# Minibinder designs against a deltaproteobacterial addiction module antitoxin

The target is an addiction module antitoxin from unclassified Deltaproteobacteria, or possibly one domain of it.

Target sequence: MAAYKIIFDRDVERDLAKIPKKIVKVVLKKTLALGHQPNPSQSLKISGTEGLYRLRAGDYRILYSIDNRSKEITIYHIRHRKDVYRNL

Starting binder: SLEEEIDRLLRRFAKRVLSSYDDHQIVLDFIRFMRKANRVIKENKNVSPKQKQKIIELFLRRLEQILKRYDGDDGDDDDDDEEEEEEEEEEQ

Predicted complex (target, then binder):
Amino acid sequence: MAAYKIIFDRDVERDLAKIPKKIVKVVLKKTLALGHQPNPSQSLKISGTEGLYRLRAGDYRILYSIDNRSKEITIYHIRHRKDVYRNL
Amino acid sequence: SLEEEIDRLLRRFAKRVLSSYDDHQIVLDFIRFMRKANRVIKENKNVSPKQKQKIIELFLRRLEQILKRYDGDDGDDDDDDEEEEEEEEEEQ
């Protein structure tokens, strides 16, 4: 049972449409797994932010936050590793 | 609990997406479905049991519609010829 609810921000659908389809399934699997373990070993906190994290999915990064009060994880973007800090 | 019932639907849908299909489009459909579900739960915190059932029924129907597009023939059998007969009109 997932302890955290996964919420996809409005930009995620657009991001996924641009990504190779083999990565799209990996991203979905990993984002849903965050509901069971929000801090997996492949996740890294982004310096200088409060509660923003990135999770590796091949050459891509899943940008998300954790709200421990509401038990929610919000997925903001899926970006190539070279673009991870754009518009942050 | 509206949220619990919809979460059950979301988990079943996710399992189908991850295990049964190799089409990226169904993942996008899942994301859209989930975003709408979360919005509806947020907007309907105090619903009567009757309204709760109606909302759940709507999501079930939508899920069936989505999966039907992918479960149809598990392959390339998309020519759904509903034309049972072509009237062979002699145009001459």

All structures and binding effects here are computed predictions, not measurements.

## Both binder helices

Design 1 applies Phe30Met/Ile41Trp to the starting binder, the initial baseline. In helix 2, Phe30 packs against the target's Leu28 and Leu32, while Ile41 only grazes target Lys5. The variant looks like a worse binder than the baseline in the prediction. Trp41 rests on Lys5, but Met30 keeps only Leu28, and binder Val17 and Met34 also lose packing. Thinner coverage of the hydrophobic surface may outweigh the new contact.

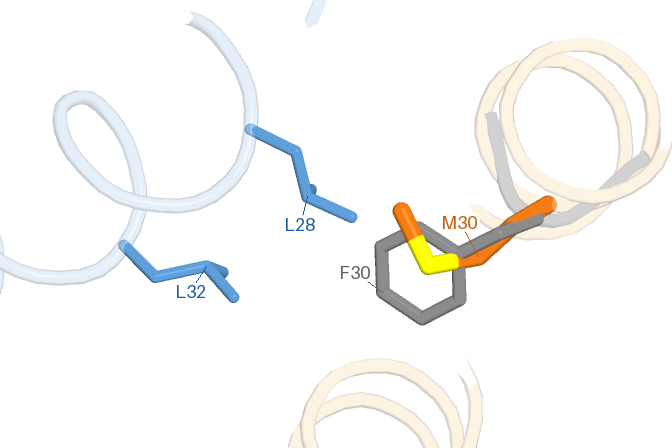
Phe30Met beside target Leu28 and Leu32, with the old side chain gray, the new one orange and the target's residues blue. These views use one predicted model apiece and draw its polar contacts as dashes; a bond that most other predictions lack is treated as absent in the text.

Design 2 is Arg11Phe/His24Lys. Arg11, in helix 1, has no steady partner, and His24, in helix 2, leans on target Lys21. Against the baseline, the predicted binding advantage goes to the variant. Lys24 hydrogen-bonds to the backbone of target Leu16, Ala17 and Ile19 and packs against Ala17, Lys21 and Val24. Phe11 just brushes target His36, and binder Asp22 gains a salt bridge to Lys21. A lysine amine suits the exposed carbonyls at the end of a helix, which may explain the gain, though neither swap is tested alone. Both carry forward into the new baseline.

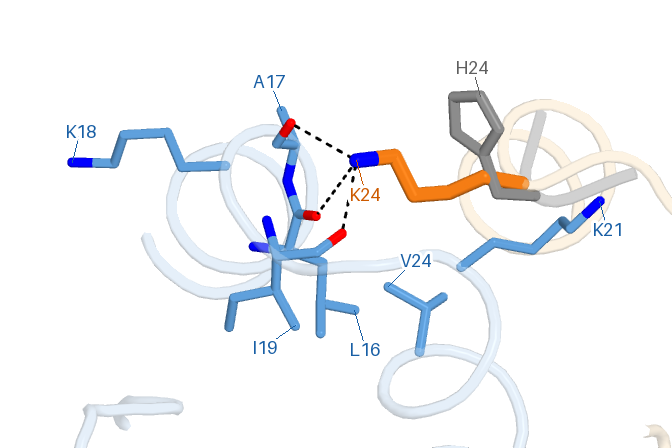
His24Lys with target Leu16, Ala17, Lys18, Ile19, Lys21 and Val24.

## Helix 1, the connecting loop and the tail

Design 3 is Leu18Glu/Tyr21Leu. Leu18, in helix 1, packs against target Lys25, Leu28 and Lys29, and both it and loop residue Tyr21 make backbone hydrogen bonds to Lys25. My read of the prediction is probably a large loss in affinity. Glu18 has no steady contact, Leu21 hardly reaches Lys25, and the pose shifts. The nearby lysines might seem to invite an acid, but Leu18 probably uses their hydrocarbon stems as a nonpolar surface.

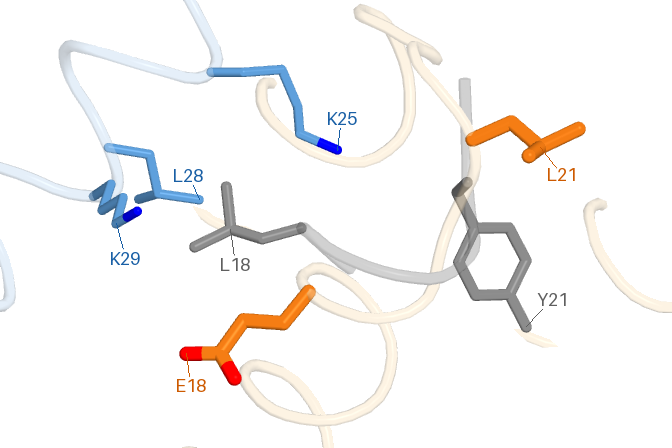
Leu18Glu/Tyr21Leu with target Lys25, Leu28 and Lys29.

Design 4 is Arg8Tyr/Glu90Gln. Arg8, in helix 1, grazes target Met1, and Glu90, in the acidic tail, has no lasting contact. The modelled variant looks like neither a better nor a worse binder than the baseline. Both replacements stay just as peripheral, and a new salt bridge from binder Asp7 to target Lys5 brings no evident benefit. The baseline stays.

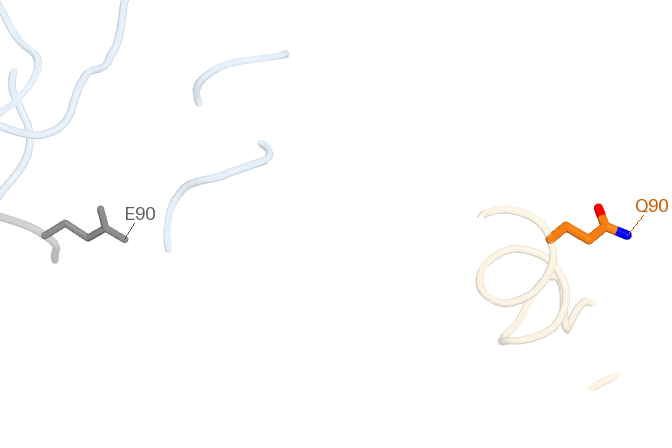
Glu90Gln, with the old binder laid onto the new pose and no target residue close enough to draw.

Design 5, Leu18Asp/Glu85Gln, changes the leucine lying on target Lys25, Leu28 and Lys29, along with a tail residue that has no partner. Compared on predicted binding, the advantage goes to the baseline. Neither new residue holds a contact, the pose shifts, and the binder's loop loses its bonds to target Lys21 and Lys25. A short, charged side chain seems a poor substitute for leucine's packing.

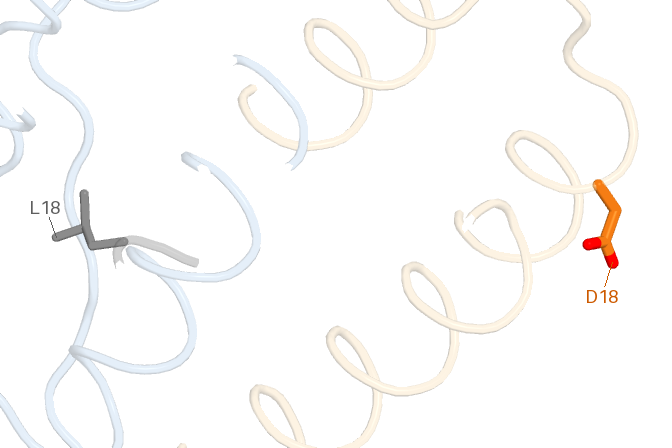
Leu18Asp, with the old binder laid onto the new pose and no target residue near enough to show.

## Helix 2 along the target's Phe8 to Val24

Design 6 is Leu28Arg/Glu89Met. The binder's Leu28 sits against target Glu13, Leu16 and Ala17, while Glu89 has no steady partner. I read this as a probable loss in computed affinity. Arg28 keeps those neighbors and adds a salt bridge and a hydrogen bond to Glu13's backbone, and Met89 stays unengaged. However, the pose shifts and binder Leu18 loses its packing on target Lys25. The added bonds may not repay the cost of placing a charge against a partly nonpolar patch.

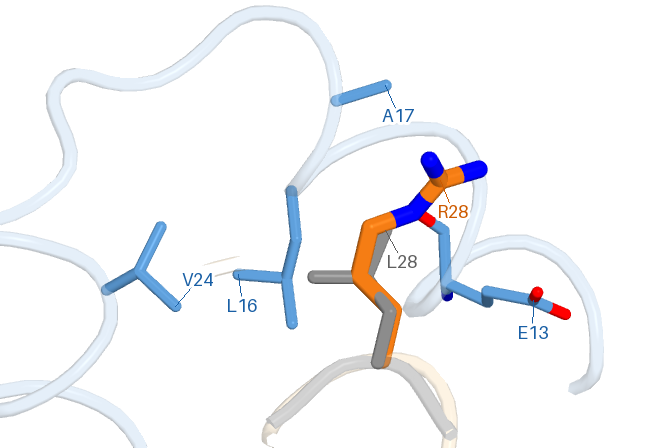
Leu28Arg with target Glu13, Leu16, Ala17 and Val24.

Design 7 is Lys24Met/Gln92Tyr. Lys24 bonds to the backbone of target Leu16, Ala17 and Ile19, and Gln92 is the binder's free end. The variant is predicted to be a far worse binder than the baseline. No reliable pose emerges, so its contacts cannot be read. Methionine has roughly lysine's shape without the amine, so the missing hydrogen bonds are a plausible cause.

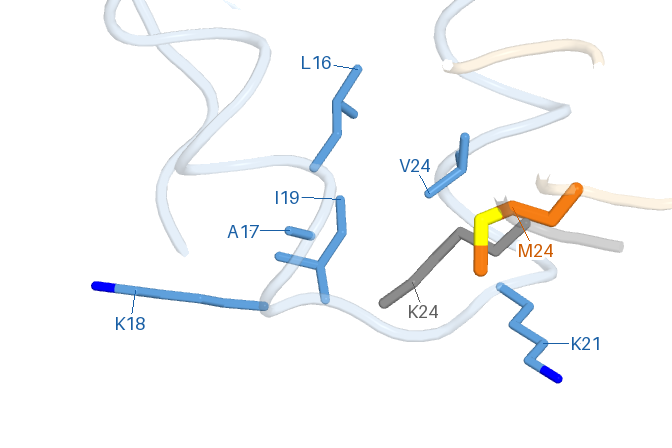
Lys24Met with target Leu16, Ala17, Lys18, Ile19, Lys21 and Val24.

Design 8 is Arg35Lys/Glu91Ser. Arg35 hydrogen-bonds to the backbone of target Phe8 and lies across Phe8, Asp9 and Arg10, whereas Glu91 makes no steady contact. In predicted binding, the baseline has the advantage. Lys35 retains only the packing on Phe8, and Ser91 finds no partner. Since the charge at 35 is preserved, arginine's reach and flat, hydrogen-bonding head are probably what count.

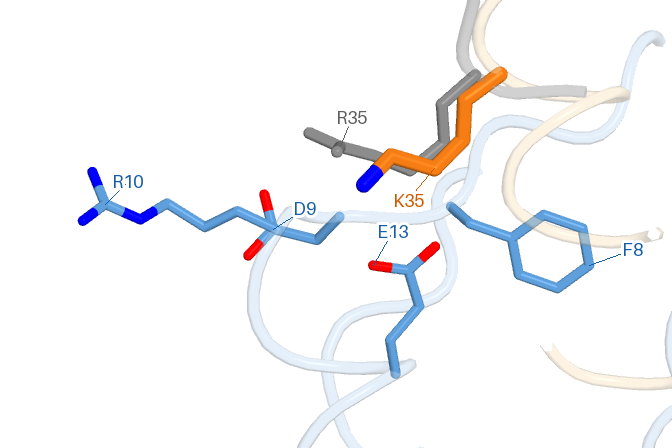
Arg35Lys with target Phe8, Asp9, Arg10 and Glu13.

## Around the target's Lys25 and Leu28

Design 9 is Tyr21Asp/Glu83Gln. Tyr21 bonds through its backbone to target Lys25, and Glu83 is another unengaged tail residue. My read is probably no real difference in predicted affinity. Asp21 only skims Lys25 and Gln83 stays free, while binder Ser20 picks up a backbone hydrogen bond to that lysine. The loop appears able to trade contacts without needing the tyrosine ring. Neither swap is kept.

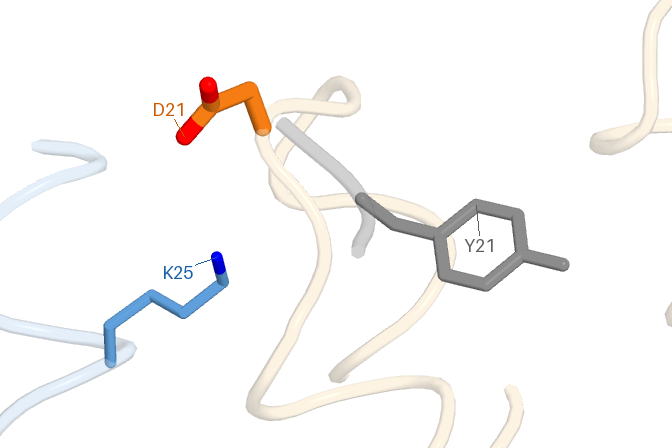
Tyr21Asp beside target Lys25.

Design 10 is Val27Ala/Arg32Met, both in helix 2. Val27 packs against target Val24 and Leu28, and Arg32 forms a salt bridge with target Glu13. The computed variant looks like a much worse binder than the baseline. Ala27 scarcely reaches its neighbors, Met32 touches Glu13 without pairing with its charge, and binder Asp22 lets go of target Lys21. Reduced hydrophobic filling and the missing salt bridge could each contribute.

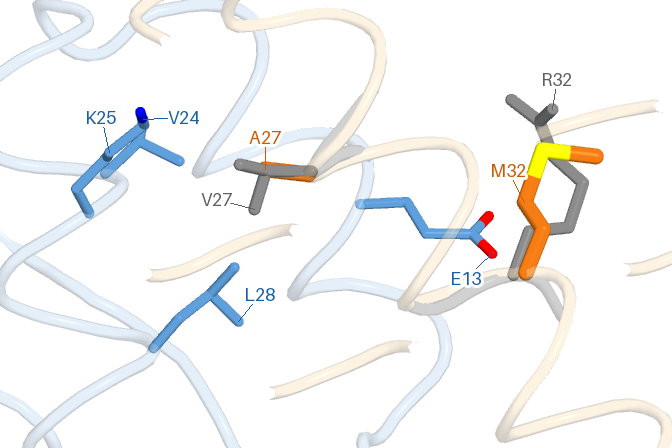
Val27Ala/Arg32Met with target Glu13, Val24, Lys25 and Leu28.

Design 11 is Val27Ile/Ile31Val. Val27 contacts target Val24 and Leu28, and Ile31, one turn along, rests on target Phe8. Set against the baseline for predicted binding, the variant is at a disadvantage. Ile27 additionally reaches target Lys25 and Val31 still meets Phe8, but the pose shifts and binder Leu18 loses its backbone bond to Lys25. The contacts do not clearly explain the result, though valine may fill the space beside Phe8 less well.

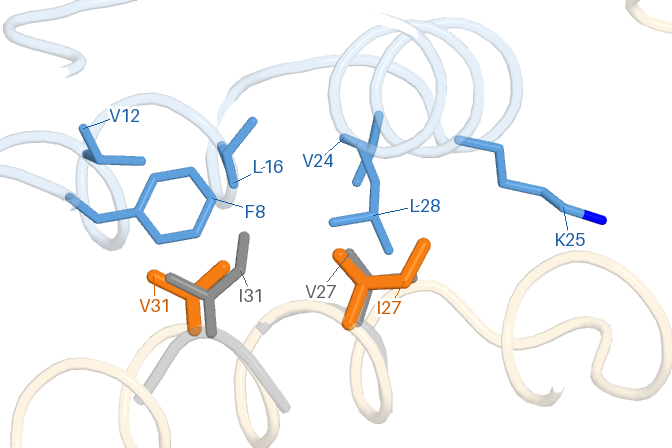
Val27Ile/Ile31Val with target Phe8, Val12, Leu16, Val24, Lys25 and Leu28.

Design 12 is Val17Ile/Val27Ile. Val17, in helix 1, only brushes target Leu28, while Val27 lies on Val24 and Leu28. Here I read the prediction as a probable gain in affinity. Ile27 again extends to target Lys25, and Ile17 has no steady target contact. Binder Ala14 now packs on target Leu32 and Asp22 pairs with Lys25, although Leu18 and Tyr21 lose their backbone bonds to it.

Ile27 appears in both this design and the previous one, so it does not ensure a gain. It may help only while Ile31 is intact, or Ile17 may help by adjusting how the binder's helices fit together. Both swaps join the baseline.

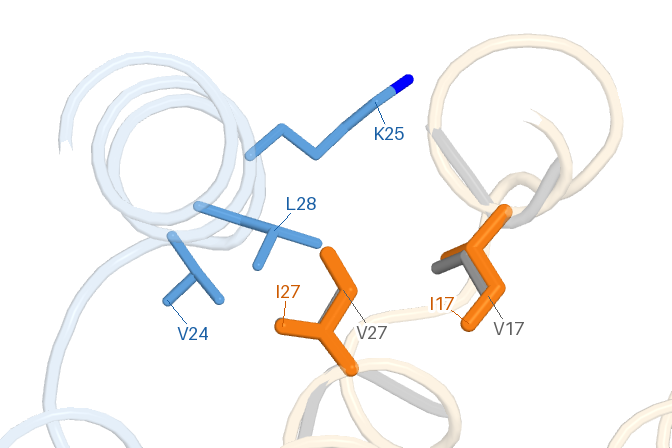
Val27Ile and Val17Ile with target Val24, Lys25 and Leu28.

Design 13 is Glu4Trp/Leu18Met. Glu4 grazes target Met1, and Leu18 still packs against Lys25, Leu28 and Lys29. The variant looks like a far worse binder than the new baseline in the model. Neither replacement holds a contact, the pose shifts, and the salt bridges from binder Glu3 to target Lys5 and from Asp22 to Lys25 disappear. Being nonpolar may not suffice at 18, where leucine's branched shape could matter, though the bulky Trp4 may share the blame.

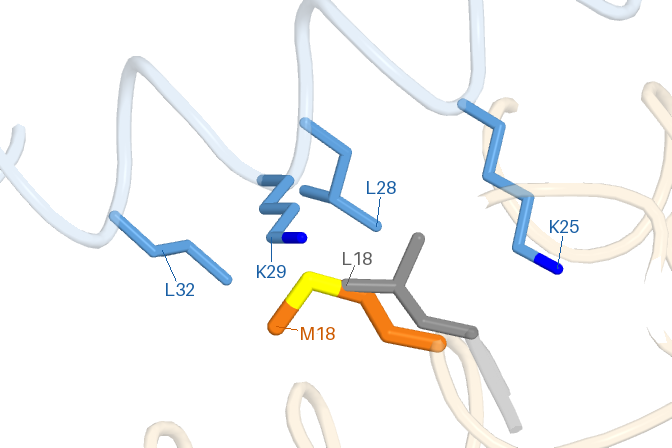
Leu18Met with target Lys25, Leu28, Lys29 and Leu32.

## The target's first strand and neighboring helices

Design 14 is Glu4Asp/Ile41Gln. These binder residues only brush target Met1 and Lys5, respectively. Against the baseline, predicted binding is a tie. Asp4 has no steady contact and Gln41 remains at the fringe of Lys5, so these edge positions seem to tolerate modest polar side chains. The baseline is unchanged.

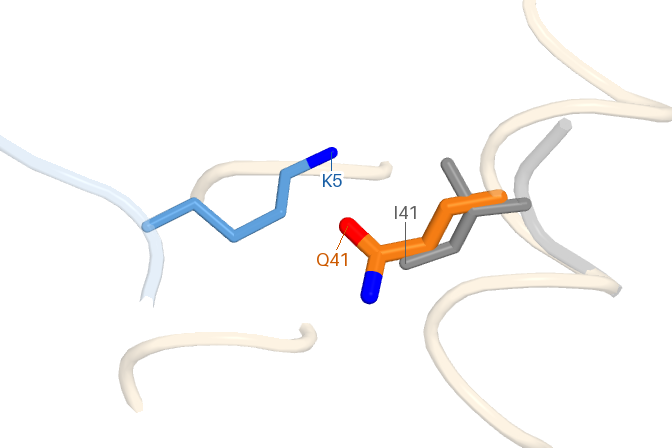
Ile41Gln beside target Lys5.

Design 15 is Lys24Gln/Arg35Glu. Both original residues hydrogen-bond to target backbone, Lys24 at Leu16, Ala17 and Ile19, and Arg35 at Phe8. My read is probably a large drop in computed affinity. The binder takes a different pose, with Gln24 barely reaching Ala17 and Glu35 barely reaching Phe8. Glutamine is shorter than lysine and uncharged, and glutamate cannot donate arginine's hydrogen bond, so helix 2 has probably lost anchors at both sites.

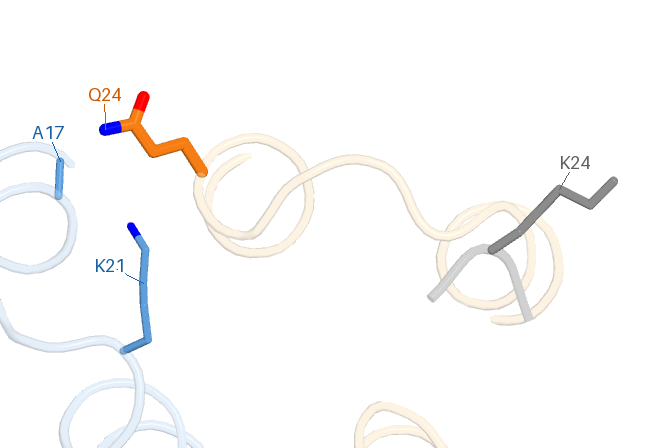
Lys24Gln near target Ala17 and Lys21, with the old binder laid onto the new pose.

Design 16 is Asp23Glu/Asn38Tyr. Loop residue Asp23 skims target Lys21, and Asn38, in helix 2, hydrogen-bonds to target Lys5. The variant is expected to be a much worse binder than the baseline. Glu23 gains a salt bridge to Lys21 and Tyr38 packs on target Ile7, but in a different pose. The ring may be too large for asparagine's place beside the strand.

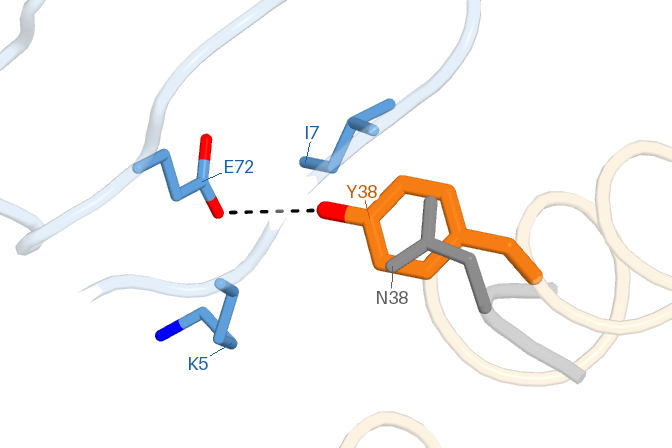
Asn38Tyr with target Lys5, Ile7 and Glu72.

Design 17 is Glu3Gln/Phe30Tyr. Glu3, in helix 1, forms a salt bridge with target Lys5, and Phe30 lies against target Leu28. In predicted binding, the baseline holds a large advantage. The binder docks differently, with Gln3 out of contact and Tyr30 touching target Phe8 and Leu28. Losing the charge pair or pushing a hydroxyl into a hydrophobic area could each be responsible.

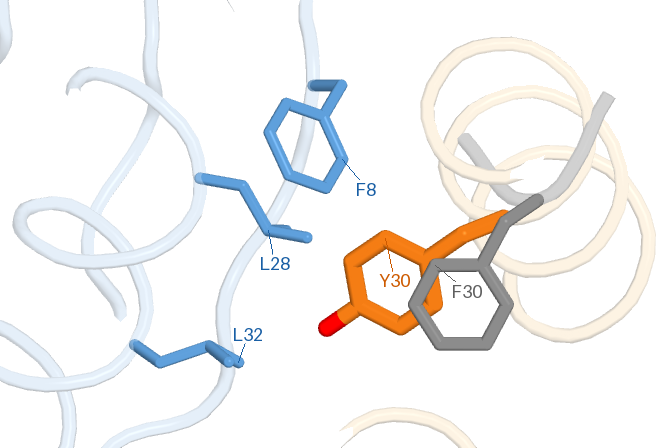
Phe30Tyr with target Phe8, Leu28 and Leu32.

Design 18 is Phe11Trp/Lys24Arg. In this baseline Phe11 packs against target Leu32 and His36, while Lys24 keeps its bonds to the backbone of Leu16, Ala17 and Ile19. I read the prediction as a probable steep loss in affinity. The pose changes, Trp11 has no steady contact, and Arg24 only grazes Ala17. Positive charge may not be enough at 24, where a compact amine could fit better than arginine's broad head, but the larger ring at 11 is also a suspect.

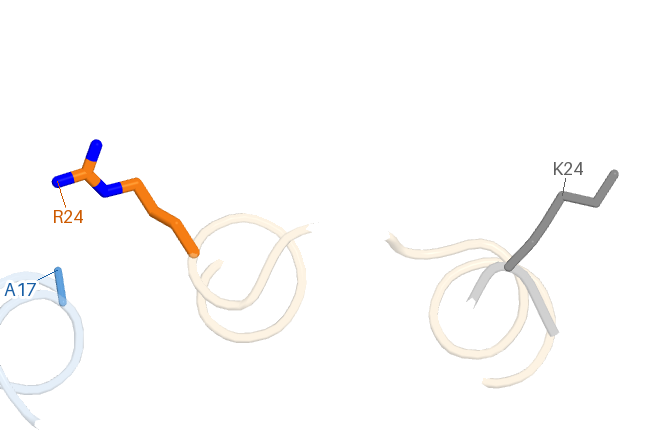
Lys24Arg near target Ala17, with the old binder laid onto the new pose.

Design 19 is Asp7Gly/Leu18Tyr. Asp7 lightly touches target Lys5, and Leu18 rests on Lys25, Leu28 and Lys29. The modelled variant looks like a far worse binder than the baseline. It adopts another pose in which neither new residue has a steady contact. Tyrosine may not fit leucine's site, and glycine may also loosen helix 1.

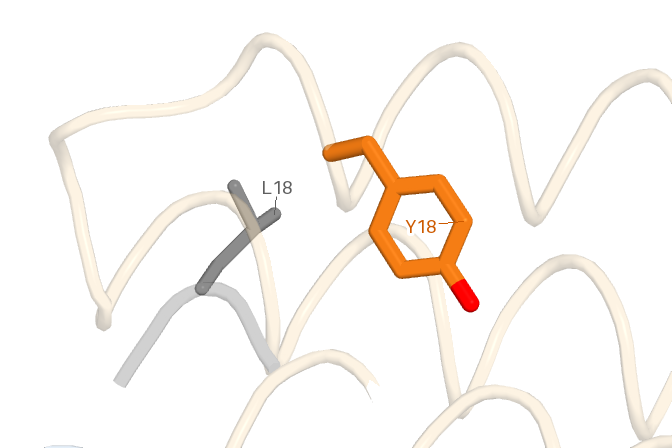
Leu18Tyr, with the old binder laid onto the new pose and no target residue within drawing range.

## What this target wants

The best overall is design 12, which carries Arg11Phe/Val17Ile/His24Lys/Val27Ile. It has a confidently modelled interface and is predicted to bind better than the starting binder.

Final binder: SLEEEIDRLLFRFAKRILSSYDDKQIILDFIRFMRKANRVIKENKNVSPKQKQKIIELFLRRLEQILKRYDGDDGDDDDDDEEEEEEEEEEQ

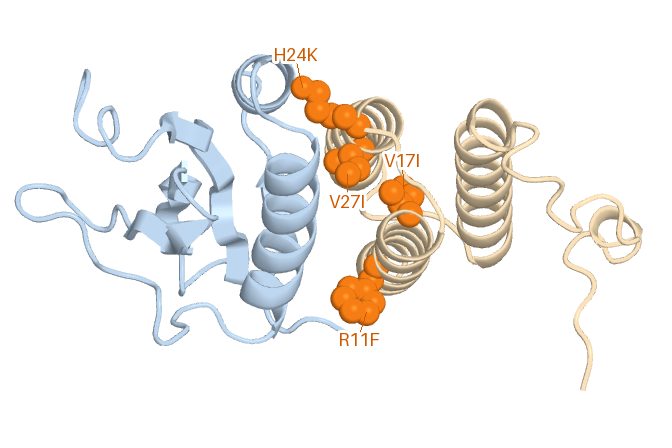
The whole final complex, with the target pale blue, the binder pale orange and the side chains that differ from the start as orange spheres.

The predictions favor a closely fitted hydrophobic center. Binder Phe11, Ala14, Leu18, Ile27 and Phe30 cover the target helix bearing Val24, Leu28 and Leu32. Binder Leu28 lies on target Leu16 and Ala17, and Ile31 and Met34 meet target Phe8. Leucine looks especially important at 18, since acidic, flexible and aromatic replacements all lose contact.

Around that center, the predictions favor specific polar side chains: lysine at binder position 24 for the backbone of target Leu16, Ala17 and Ile19, and arginine at 35 for the backbone of Phe8. Binder Glu3 and Asn38 hold target Lys5, Asp22 pairs with Lys21 and Lys25, and Arg32 pairs with Glu13. The acidic tail makes no steady contact at any position tried.

Because the swaps come in pairs, these single-position preferences are inferences. The predictions argue against putting charges at binder positions 18 and 28, shrinking 27 or 31, and introducing larger rings at 11, 30 or 38. They also argue against replacing Lys24 or Arg35, even with another basic residue, and against chasing a new salt bridge at the expense of the existing pose.